The target is a bacterial DUF4406 domain-containing protein, possibly one domain of a longer chain. Its site combines an acidic helix, which also carries hydrophobic side chains, with neighbouring strands and loops.

Target sequence: MENKMCYICSPYRGHVEDNVAYAKELTRVALDNGYAPVTPHLYLTQVLDESNPEQRKIGMAAGIEILKQCQYILIGSRKGLSEGMLDEIEEAYDAGLIELAITKHGLEKVYKGGQDEKVF

The starting binder is a 125-residue nanobody: QVQLQESGGGLVQPGGSLRLSCAASGFTISTYDMGWFRQAPGKEREFVAASYSRYDATNYADSVKGRFTISTDNAKNTVYLQMNSLNSGDTAVYYCAALEAGGVRVYRKEYVAYWGQGTQVTVSS

Structure prediction before any mutation:
């Protein structure tokens, strides 16, 4: 059985309300394309205080452990890449997660070196 | 032969602006992550800005956010750094950096595959 777990990588800190809405949008895109999205900053932030450095470290570490259990990653770059997102993308690359890109045709797998179609 | 050639550096007063250019040859910048680093005398080369071609996204060091803008012109195979509101802390040699697109590591100097020769920026009254 194919692992359909897709880690949703997007920003949280800063404009939190807008970032949460964006994370929900990305989560829905993954669902609509037959993936099982995992979006930790939609729920870990409800039990952790992001302004507390120790608690943020705990949340980031937990997110990385969850990421390592996924086969796919969907990176929401519309608002730029935060330091936390860079860490997650590096871990995903090292762990061999397959990146999904949003295209005009839905979600498509990004293969190393692939450049046939680029969507924002 | 891969080459990165910076230009546009110079002497500028505090509060002034400069635009740096980095012309690339031997590869197509649209398949690379491009960045800018800087090195002041006696200090380590530090990250300034990155453009991630795969994501059409950028990242900046905290010290330059809101003042510097990285951009690309694929037709000219050139990456730019627009530097505004310059202060003495921005005085450094600025280096263009390139890494094949992938793990978003161009902001880490140890992963940079290609460096430019550098261009001096001096901010002084």
């Amino acid at each position: 059985m194919e692992n359909k777990m897709c880690y949703i990588c997007s920003p949280y800190r800063g404009h939190v309300e807008d970032n949460v809405a964006y994370a929900k949008e990305l989560t829905r895109v993954a669902l609509d394309n037959g993936y099982a999205p995992v979006t930790p900053h939609l729920y870990l932030t409800q039990v952790l205080d992001e302004s507390n450095p120790e608690q943020r470290k705990i949340g980031m570490a937990a997110g990385i452990e969850i990421l390592k259990q996924c086969q796919y990653i969907l990176i929401g770059s519309r608002k730029g890449l935060s330091e936390g997102m860079l860490d997650e993308i590096e871990e995903a690359y090292d762990a061999g997660l397959i990146e999904l890109a949003i295209t005009k045709h839905g979600l498509e797998k990004v293969y190393k070196g692939g450049q046939d179609e680029k969507v924002f | 032969q891969v080459q990165l050639q910076e230009s546009g550096g110079g002497l500028v007063q505090p509060g002034g602006s400069l635009r740096l250019s980095c012309a690339a040859s031997g590869f197509t910048i649209s398949t690379y992550d491009m960045g800018w680093f800087r090195q002041a005398p006696g200090k380590e080369r530090e990250f300034v800005a990155a453009s991630y071609s795969r994501y059409d996204a950028t990242n900046y060091a905290d010290s330059v956010k809101g003042r510097f803008t990285i951009s690309t012109d694929n037709a000219k195979n050139t990456v730019y750094l627009q530097m505004n509101s310059l202060n003495s802390g921005d005085t450094a040699v600025y280096y263009c950096a390139a890494l094949e697109a992938g793990g978003v590591r161009v902001y880490r100097k140890e992963y940079v595959a290609y460096w430019g020769q550098g261009t001096q920026v001096t901010v002084s009254s």

All structures and outcomes here are computed predictions, and none comes from an experiment. Numbering runs sequentially along each chain and follows no antibody scheme.

At the start, the binder's CDR2 places Y52 against target L81 and L86, Y55 against I75, S77 and E99, and R54 in a salt bridge with E99. In CDR3, V104 touches target L86 and I89, Y107 meets L86 and E90, and R105 and R108 pair with D94 and E90 respectively. Every mutation is in the binder, and each candidate is built on and compared with the incumbent, the best design so far.

## Candidate 1

Changing Y to R at position 107 in CDR3 makes the design less likely to bind, by the model. The tyrosine rests on target L86 and hydrogen-bonds to E90. Arginine looks a natural partner for that glutamate, but no reliable pose emerges, suggesting that opposite charge is not enough here.

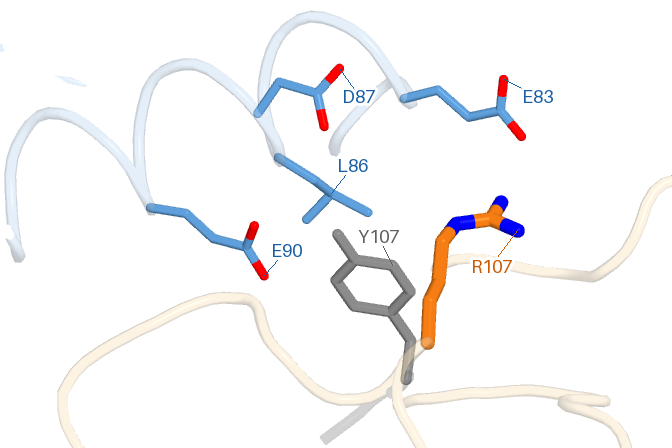
Y to R at position 107, overlaid on the earlier pose near target E83, L86, D87 and E90, with the old side chain gray, the new one orange and target residues blue. Dashes in these pictures mark polar contacts in a single prediction; some don't hold up in repeat predictions, and the text doesn't count them.

## Candidate 2

With A to S at position 57, G to R at position 102 and Y to R at position 111, the candidate ranks lower. Binder A57 in CDR2 only grazes target S77, G80 and L81. In CDR3, G102 brushes target Y93, and the binder's Y111 makes no lasting contact. The new pose is uncertain, and these faint contacts do not explain the loss.

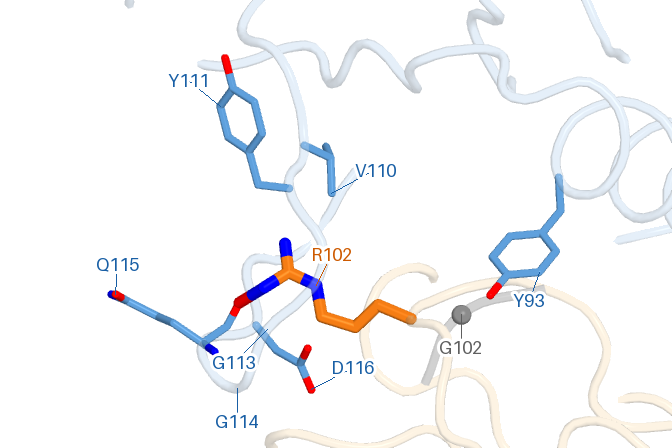
G to R at position 102, with target residues including Y93, V110 and Y111.

## Candidate 3

Pairing G to R at position 102 with Y to R at position 107 is predicted to weaken binding. Both add positive charge to CDR3 near the acidic helix, at the cost of a flexible glycine and the ring on target L86. The model cannot place this binder with confidence, so the starting design remains the incumbent.

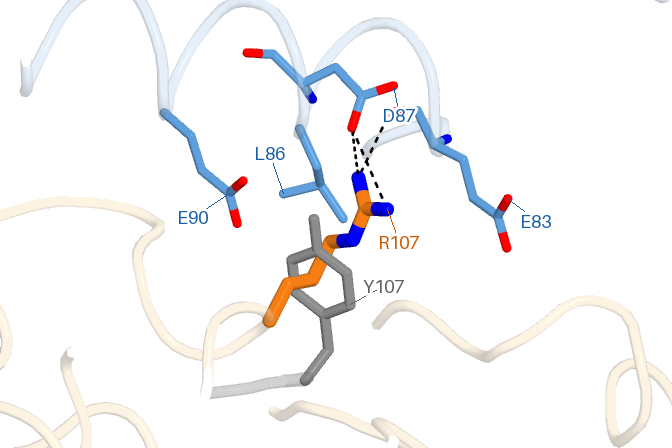
Y to R at position 107, beside target E83, L86, D87 and E90.

## Candidate 4

The combination of Y to F at position 52, A to S at position 57 and Y to R at position 107 ranks far higher. Binder F52, lacking the hydroxyl, keeps target L86, while S57 now sits against L81. R107 also lies on L86 and turns the old hydrogen bond with E90 into a salt bridge, a good use of its long chain and charged tip. Elsewhere, binder N59 gains a hydrogen bond to target E83, and V104 reaches E90.

Since R107 ranks lower on its own, its value seems to depend on the CDR2 changes, whose separate effects are unknown. All three mutations pass into the new incumbent.

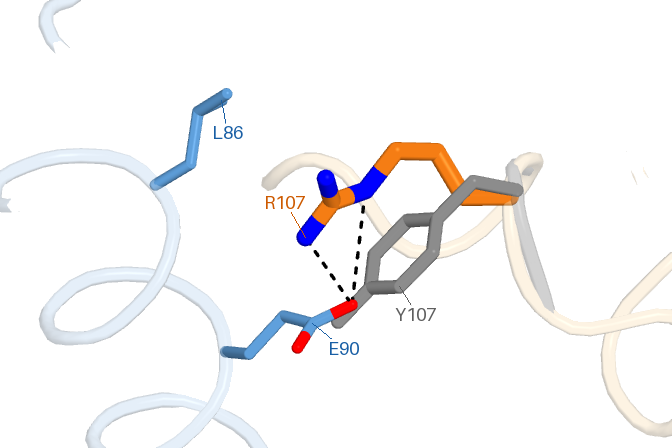
Y to R at position 107 beside target L86 and E90, with the old binder overlaid on the new pose.

## Candidate 5

F to Y at position 52, E to I at position 100 and R to Y at position 105 together leave the design far less likely to bind, by the model. The first restores a hydroxyl to the ring on target L86. The others remove charges from CDR3 residues with no persistent target contact in this incumbent. No dependable pose results, and the blame cannot be divided.

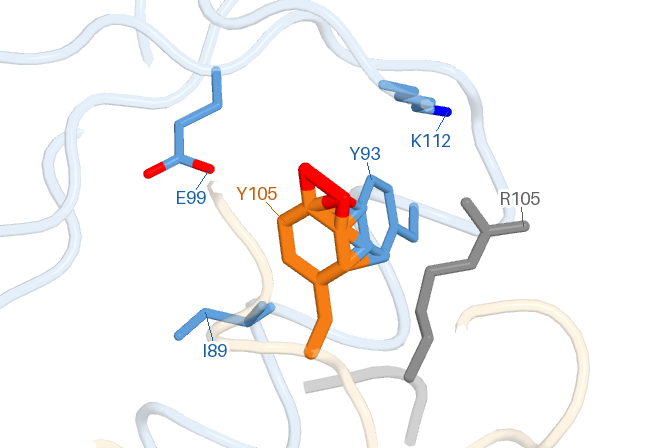
R to Y at position 105, with target I89, Y93, E99 and K112.

## Candidate 6

On its own, R to Y at position 105 ranks far lower. This mutation is enough to leave the pose unresolved, although binder R105 has no stable partner in the incumbent. Contacts therefore do not explain the result. The arginine may offer general attraction to the acidic helix or help shape CDR3.

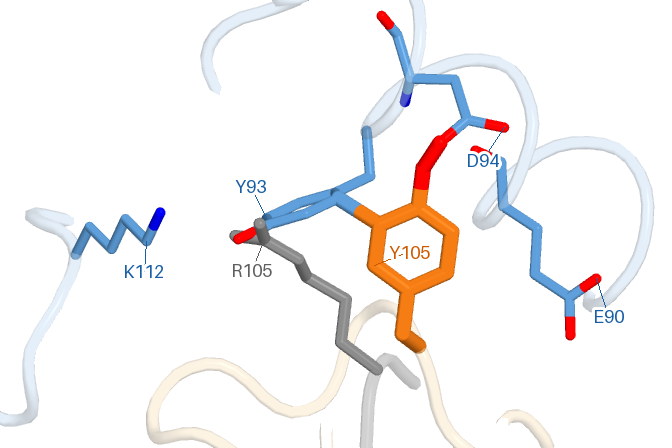
R to Y at position 105, near target E90, Y93, D94 and K112.

## Candidate 7

Mutating S to K at position 57 and R to Q at position 105 is predicted to weaken binding greatly. A long, charged lysine replaces the small serine against target L81, and CDR3 loses a positive charge. Net charge is unchanged, yet no convincing pose forms, so where the charge sits may matter, as may crowding at L81.

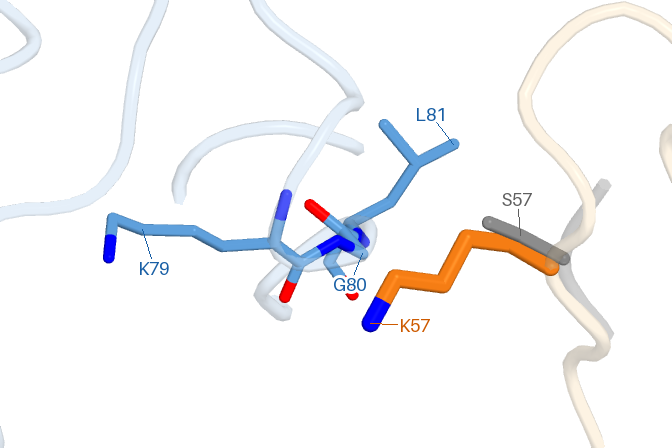
S to K at position 57, overlaid on the earlier pose beside target K79, G80 and L81.

## Candidate 8

This candidate carries T to S at position 31, E to N at position 100 and R to W at position 105, and it ranks far lower. Neither binder T31 in CDR1 nor the two CDR3 residues holds a regular target contact, and the new pose is unreliable. The loss fits a role for R105, though the other mutations may contribute.

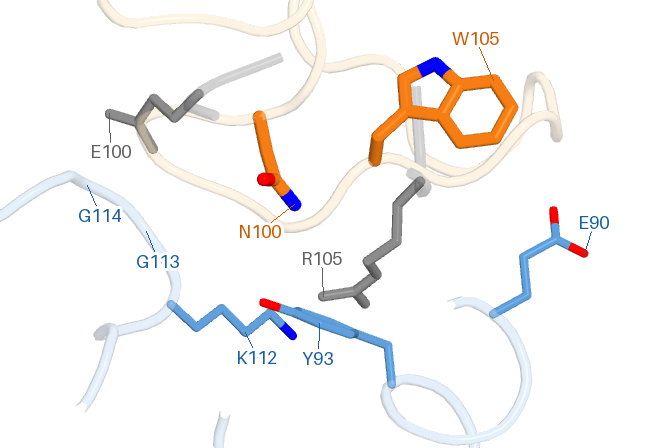
R to W at position 105 and E to N at position 100, overlaid on the earlier pose with target residues including E90, Y93 and K112.

## Candidate 9

By the model, Y to N at position 55, S to L at position 57 and N to P at position 59 make binding much less likely. Binder Y55 spans target I75, S77, L81 and E99. The smaller N55 hydrogen-bonds to Y93 and E99 but gives up that packing. L57 touches I75 and L81, while P59 touches L81 and L86 but loses the hydrogen bond to E83.

The pose moves, breaking the salt bridge from binder R54 to target E99, pulling V104 off L86 and E90, and bringing binder D62 near the like-charged E83. The new hydrophobic contacts apparently cannot compensate.

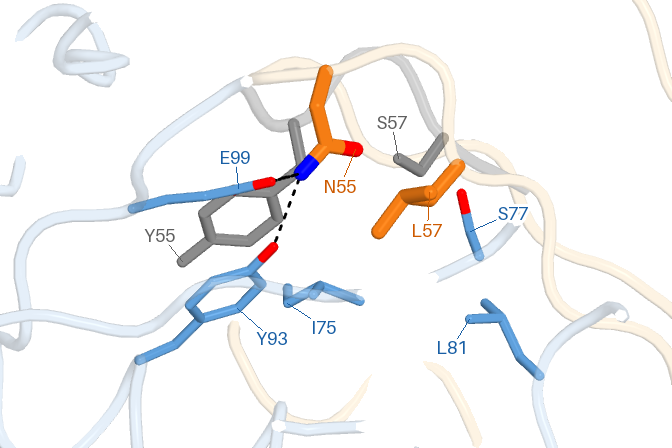
Y to N at position 55 and S to L at position 57, with target I75, S77, L81, Y93 and E99 and the old binder overlaid on the new pose.

## Candidate 10

The single mutation G to R at position 102 is predicted to strengthen binding. Where glycine only skims target Y93, arginine lies against it, plausibly because its long chain and flat tip suit an aromatic ring. The same mutation appears in candidates 2 and 3, which rank lower, so its surroundings seem to matter. This design becomes the incumbent.

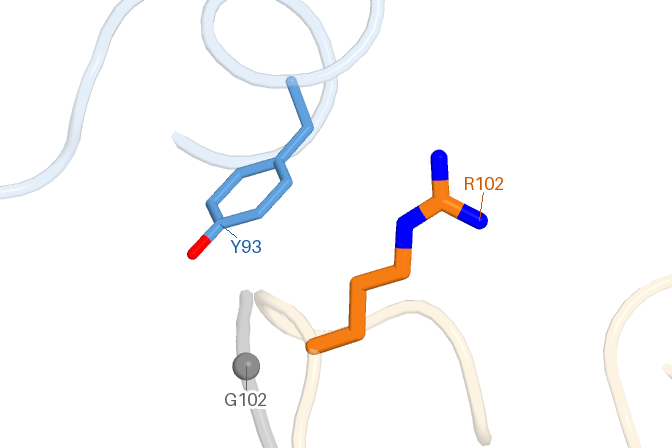
G to R at position 102, beside target Y93.

## Candidate 11

With Y to F at position 55 and Y to S at position 111, the design ranks far lower. Binder F55 preserves the packing but has no hydroxyl to hydrogen-bond to target E99, and S111 loses a faint touch on D94. As the pose shifts, binder R107 gains a salt bridge to target D87 and R108 loses its bridge to E90. The missing hydroxyl is a plausible cause, though it is not isolated.

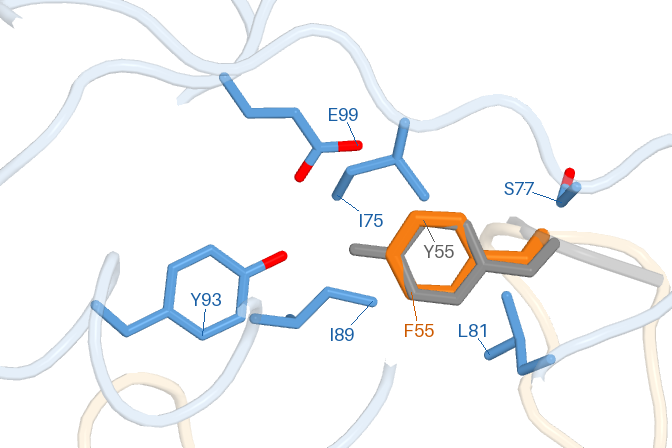
Y to F at position 55, among target I75, S77, L81, I89, Y93 and E99.

## Candidate 12

The model finds binding far less likely after Y to N at position 55 and R to K at position 108. Asparagine lacks the ring that covers target I75 and L81. Lysine keeps the charge that pairs with E90, but has less reach and fewer ways to hydrogen-bond. With no trustworthy pose, either could be responsible.

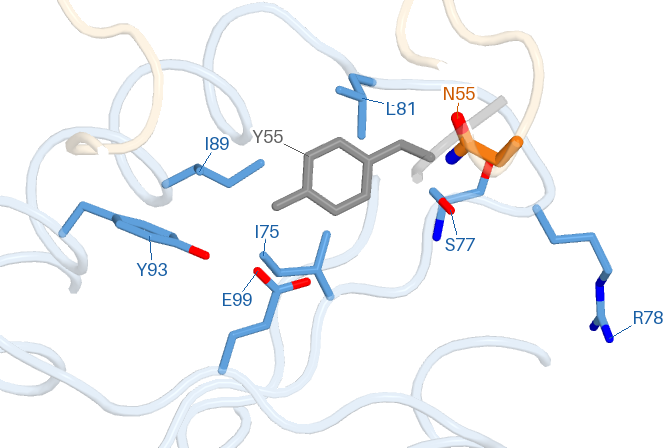
Y to N at position 55, overlaid on the earlier pose with target residues including I75, S77, L81 and E99.

## Candidate 13

Y to W at position 55 with R to N at position 108 is predicted to weaken binding sharply. Binder W55 still meets target I75, S77 and L81 but loses E99, and neutral N108 abandons E90. In the shifted pose, binder R102 and R105 leave target Y93. R107 gains salt bridges to E83 and D87, which apparently do not cover the losses.

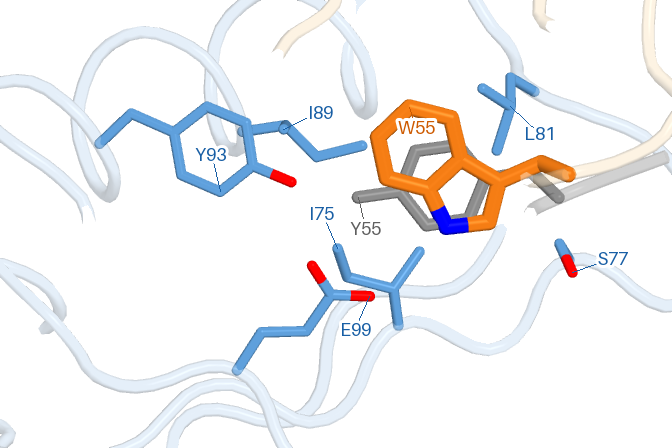
Y to W at position 55, among target I75, S77, L81, I89, Y93 and E99.

## Candidate 14

Introducing Y to W at position 55 and S to I at position 57 ranks the design far lower. Binder W55 retains only target L81, which I57 also touches, and F52 slips off that leucine as the pose changes. R107 forms salt bridges to D87 and E90, but two enlarged neighbours in CDR2 may be more than this patch can accommodate.

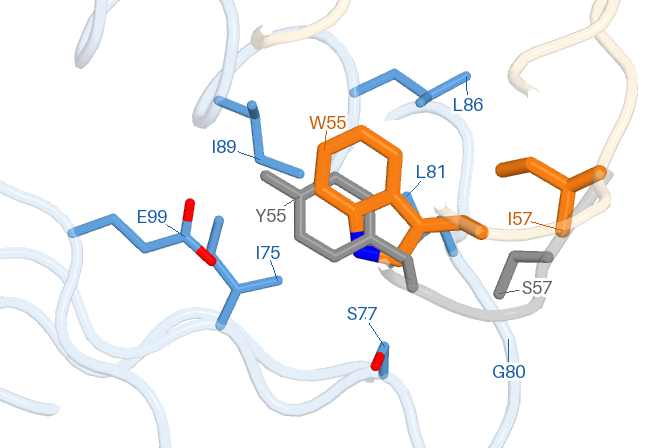
Y to W at position 55 and S to I at position 57, with target residues including I75, S77, L81 and E99.

## Candidate 15

Substituting R to V at position 54 and Y to H at position 55 makes the design much less likely to bind, by the model. Binder R54 pairs with target E99, hydrogen-bonds to Y93 and rests on V110. Valine cannot make those polar bonds, and histidine has less reach than tyrosine. No clear pose emerges, perhaps because both partners of E99 change at once.

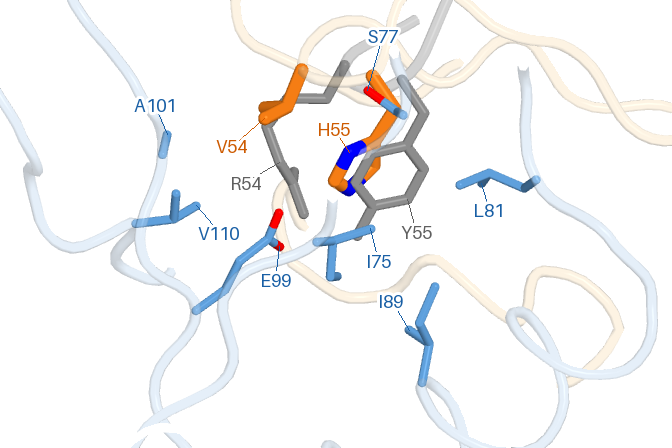
R to V at position 54 and Y to H at position 55, with target residues including I75, L81, E99 and V110.

## Candidate 16

For R to W at position 102 and R to S at position 107, the prediction is much weaker binding. These binder arginines lie on target Y93 and L86 respectively. Tryptophan could in principle stack on Y93, but serine offers L86 little, and CDR3 loses positive charge facing an acidic surface. The pose is too uncertain to separate these effects.

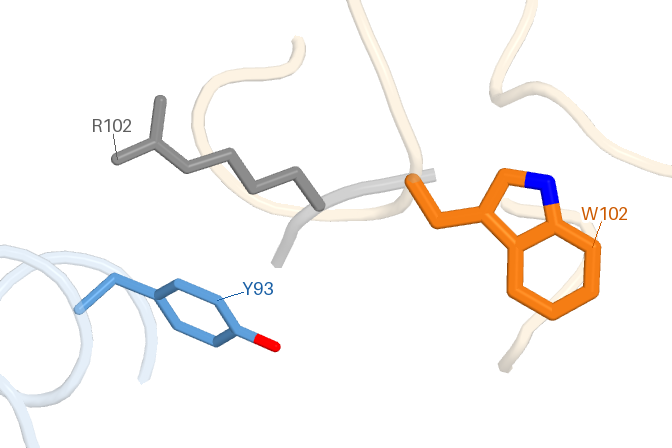
R to W at position 102, overlaid on the earlier pose beside target Y93.

## Candidate 17

With L to N at position 99 and Y to G at position 111, the candidate ranks higher. Binder L99 has no lasting target contact, the binder's Y111 only grazes D94, and neither replacement holds the target. The gain is probably indirect, perhaps through the shape of CDR3, and cannot be assigned to either mutation.

The pose shifts so that binder R54 and R102 meet the target's Y111, and S57 hydrogen-bonds to the backbone of L81. Binder F52 leaves L81, and R105 leaves Y93 and D94. Both mutations are kept.

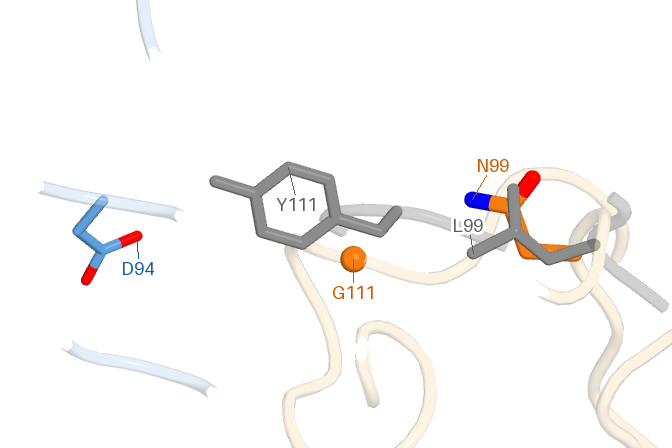
L to N at position 99 and Y to G at position 111, with target D94.

Candidate 17 is the best design overall. It carries F52, S57, N99, R102, R107 and G111, ranks far higher than the start, and has a confidently predicted interface.

Final sequence: QVQLQESGGGLVQPGGSLRLSCAASGFTISTYDMGWFRQAPGKEREFVAASFSRYDSTNYADSVKGRFTISTDNAKNTVYLQMNSLNSGDTAVYYCAANEARGVRVRRKEGVAYWGQGTQVTVSS

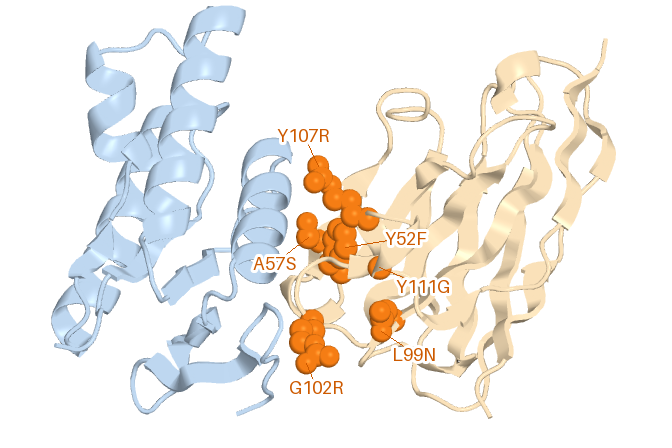
The final complex, with the target pale blue, the binder pale orange and side chains that differ from the start as orange spheres.

For this target, the predictions favor a CDR2 that fits closely against the strands and the L81 loop. That means tyrosine at binder position 55, with its ring on target I75 and L81 and its hydroxyl on E99, and arginine at position 54 for the same glutamate. Phenylalanine at position 52 covers target L86, a small serine at position 57 bonds to the L81 backbone, and N59 bonds to E83.

Along the helix, they favor arginines around a compact hydrophobic residue, binder V104, which meets target L86 and I89. Binder R107 pairs with target E83, D87 and E90, R108 with D94, and R102 with E117 while lying on the target's Y93 and Y111. Framework K65 also pairs with E83, although nearby binder D62 leaves an untested like-charge contact.

The predictions argue against replacing binder Y55, enlarging position 57 or removing CDR3 arginines, even the seemingly idle R105, though most of that evidence comes from combined mutations. They also warn against trading the CDR2 fit for extra salt bridges, or assuming that an arginine favored in one background will be favored in another.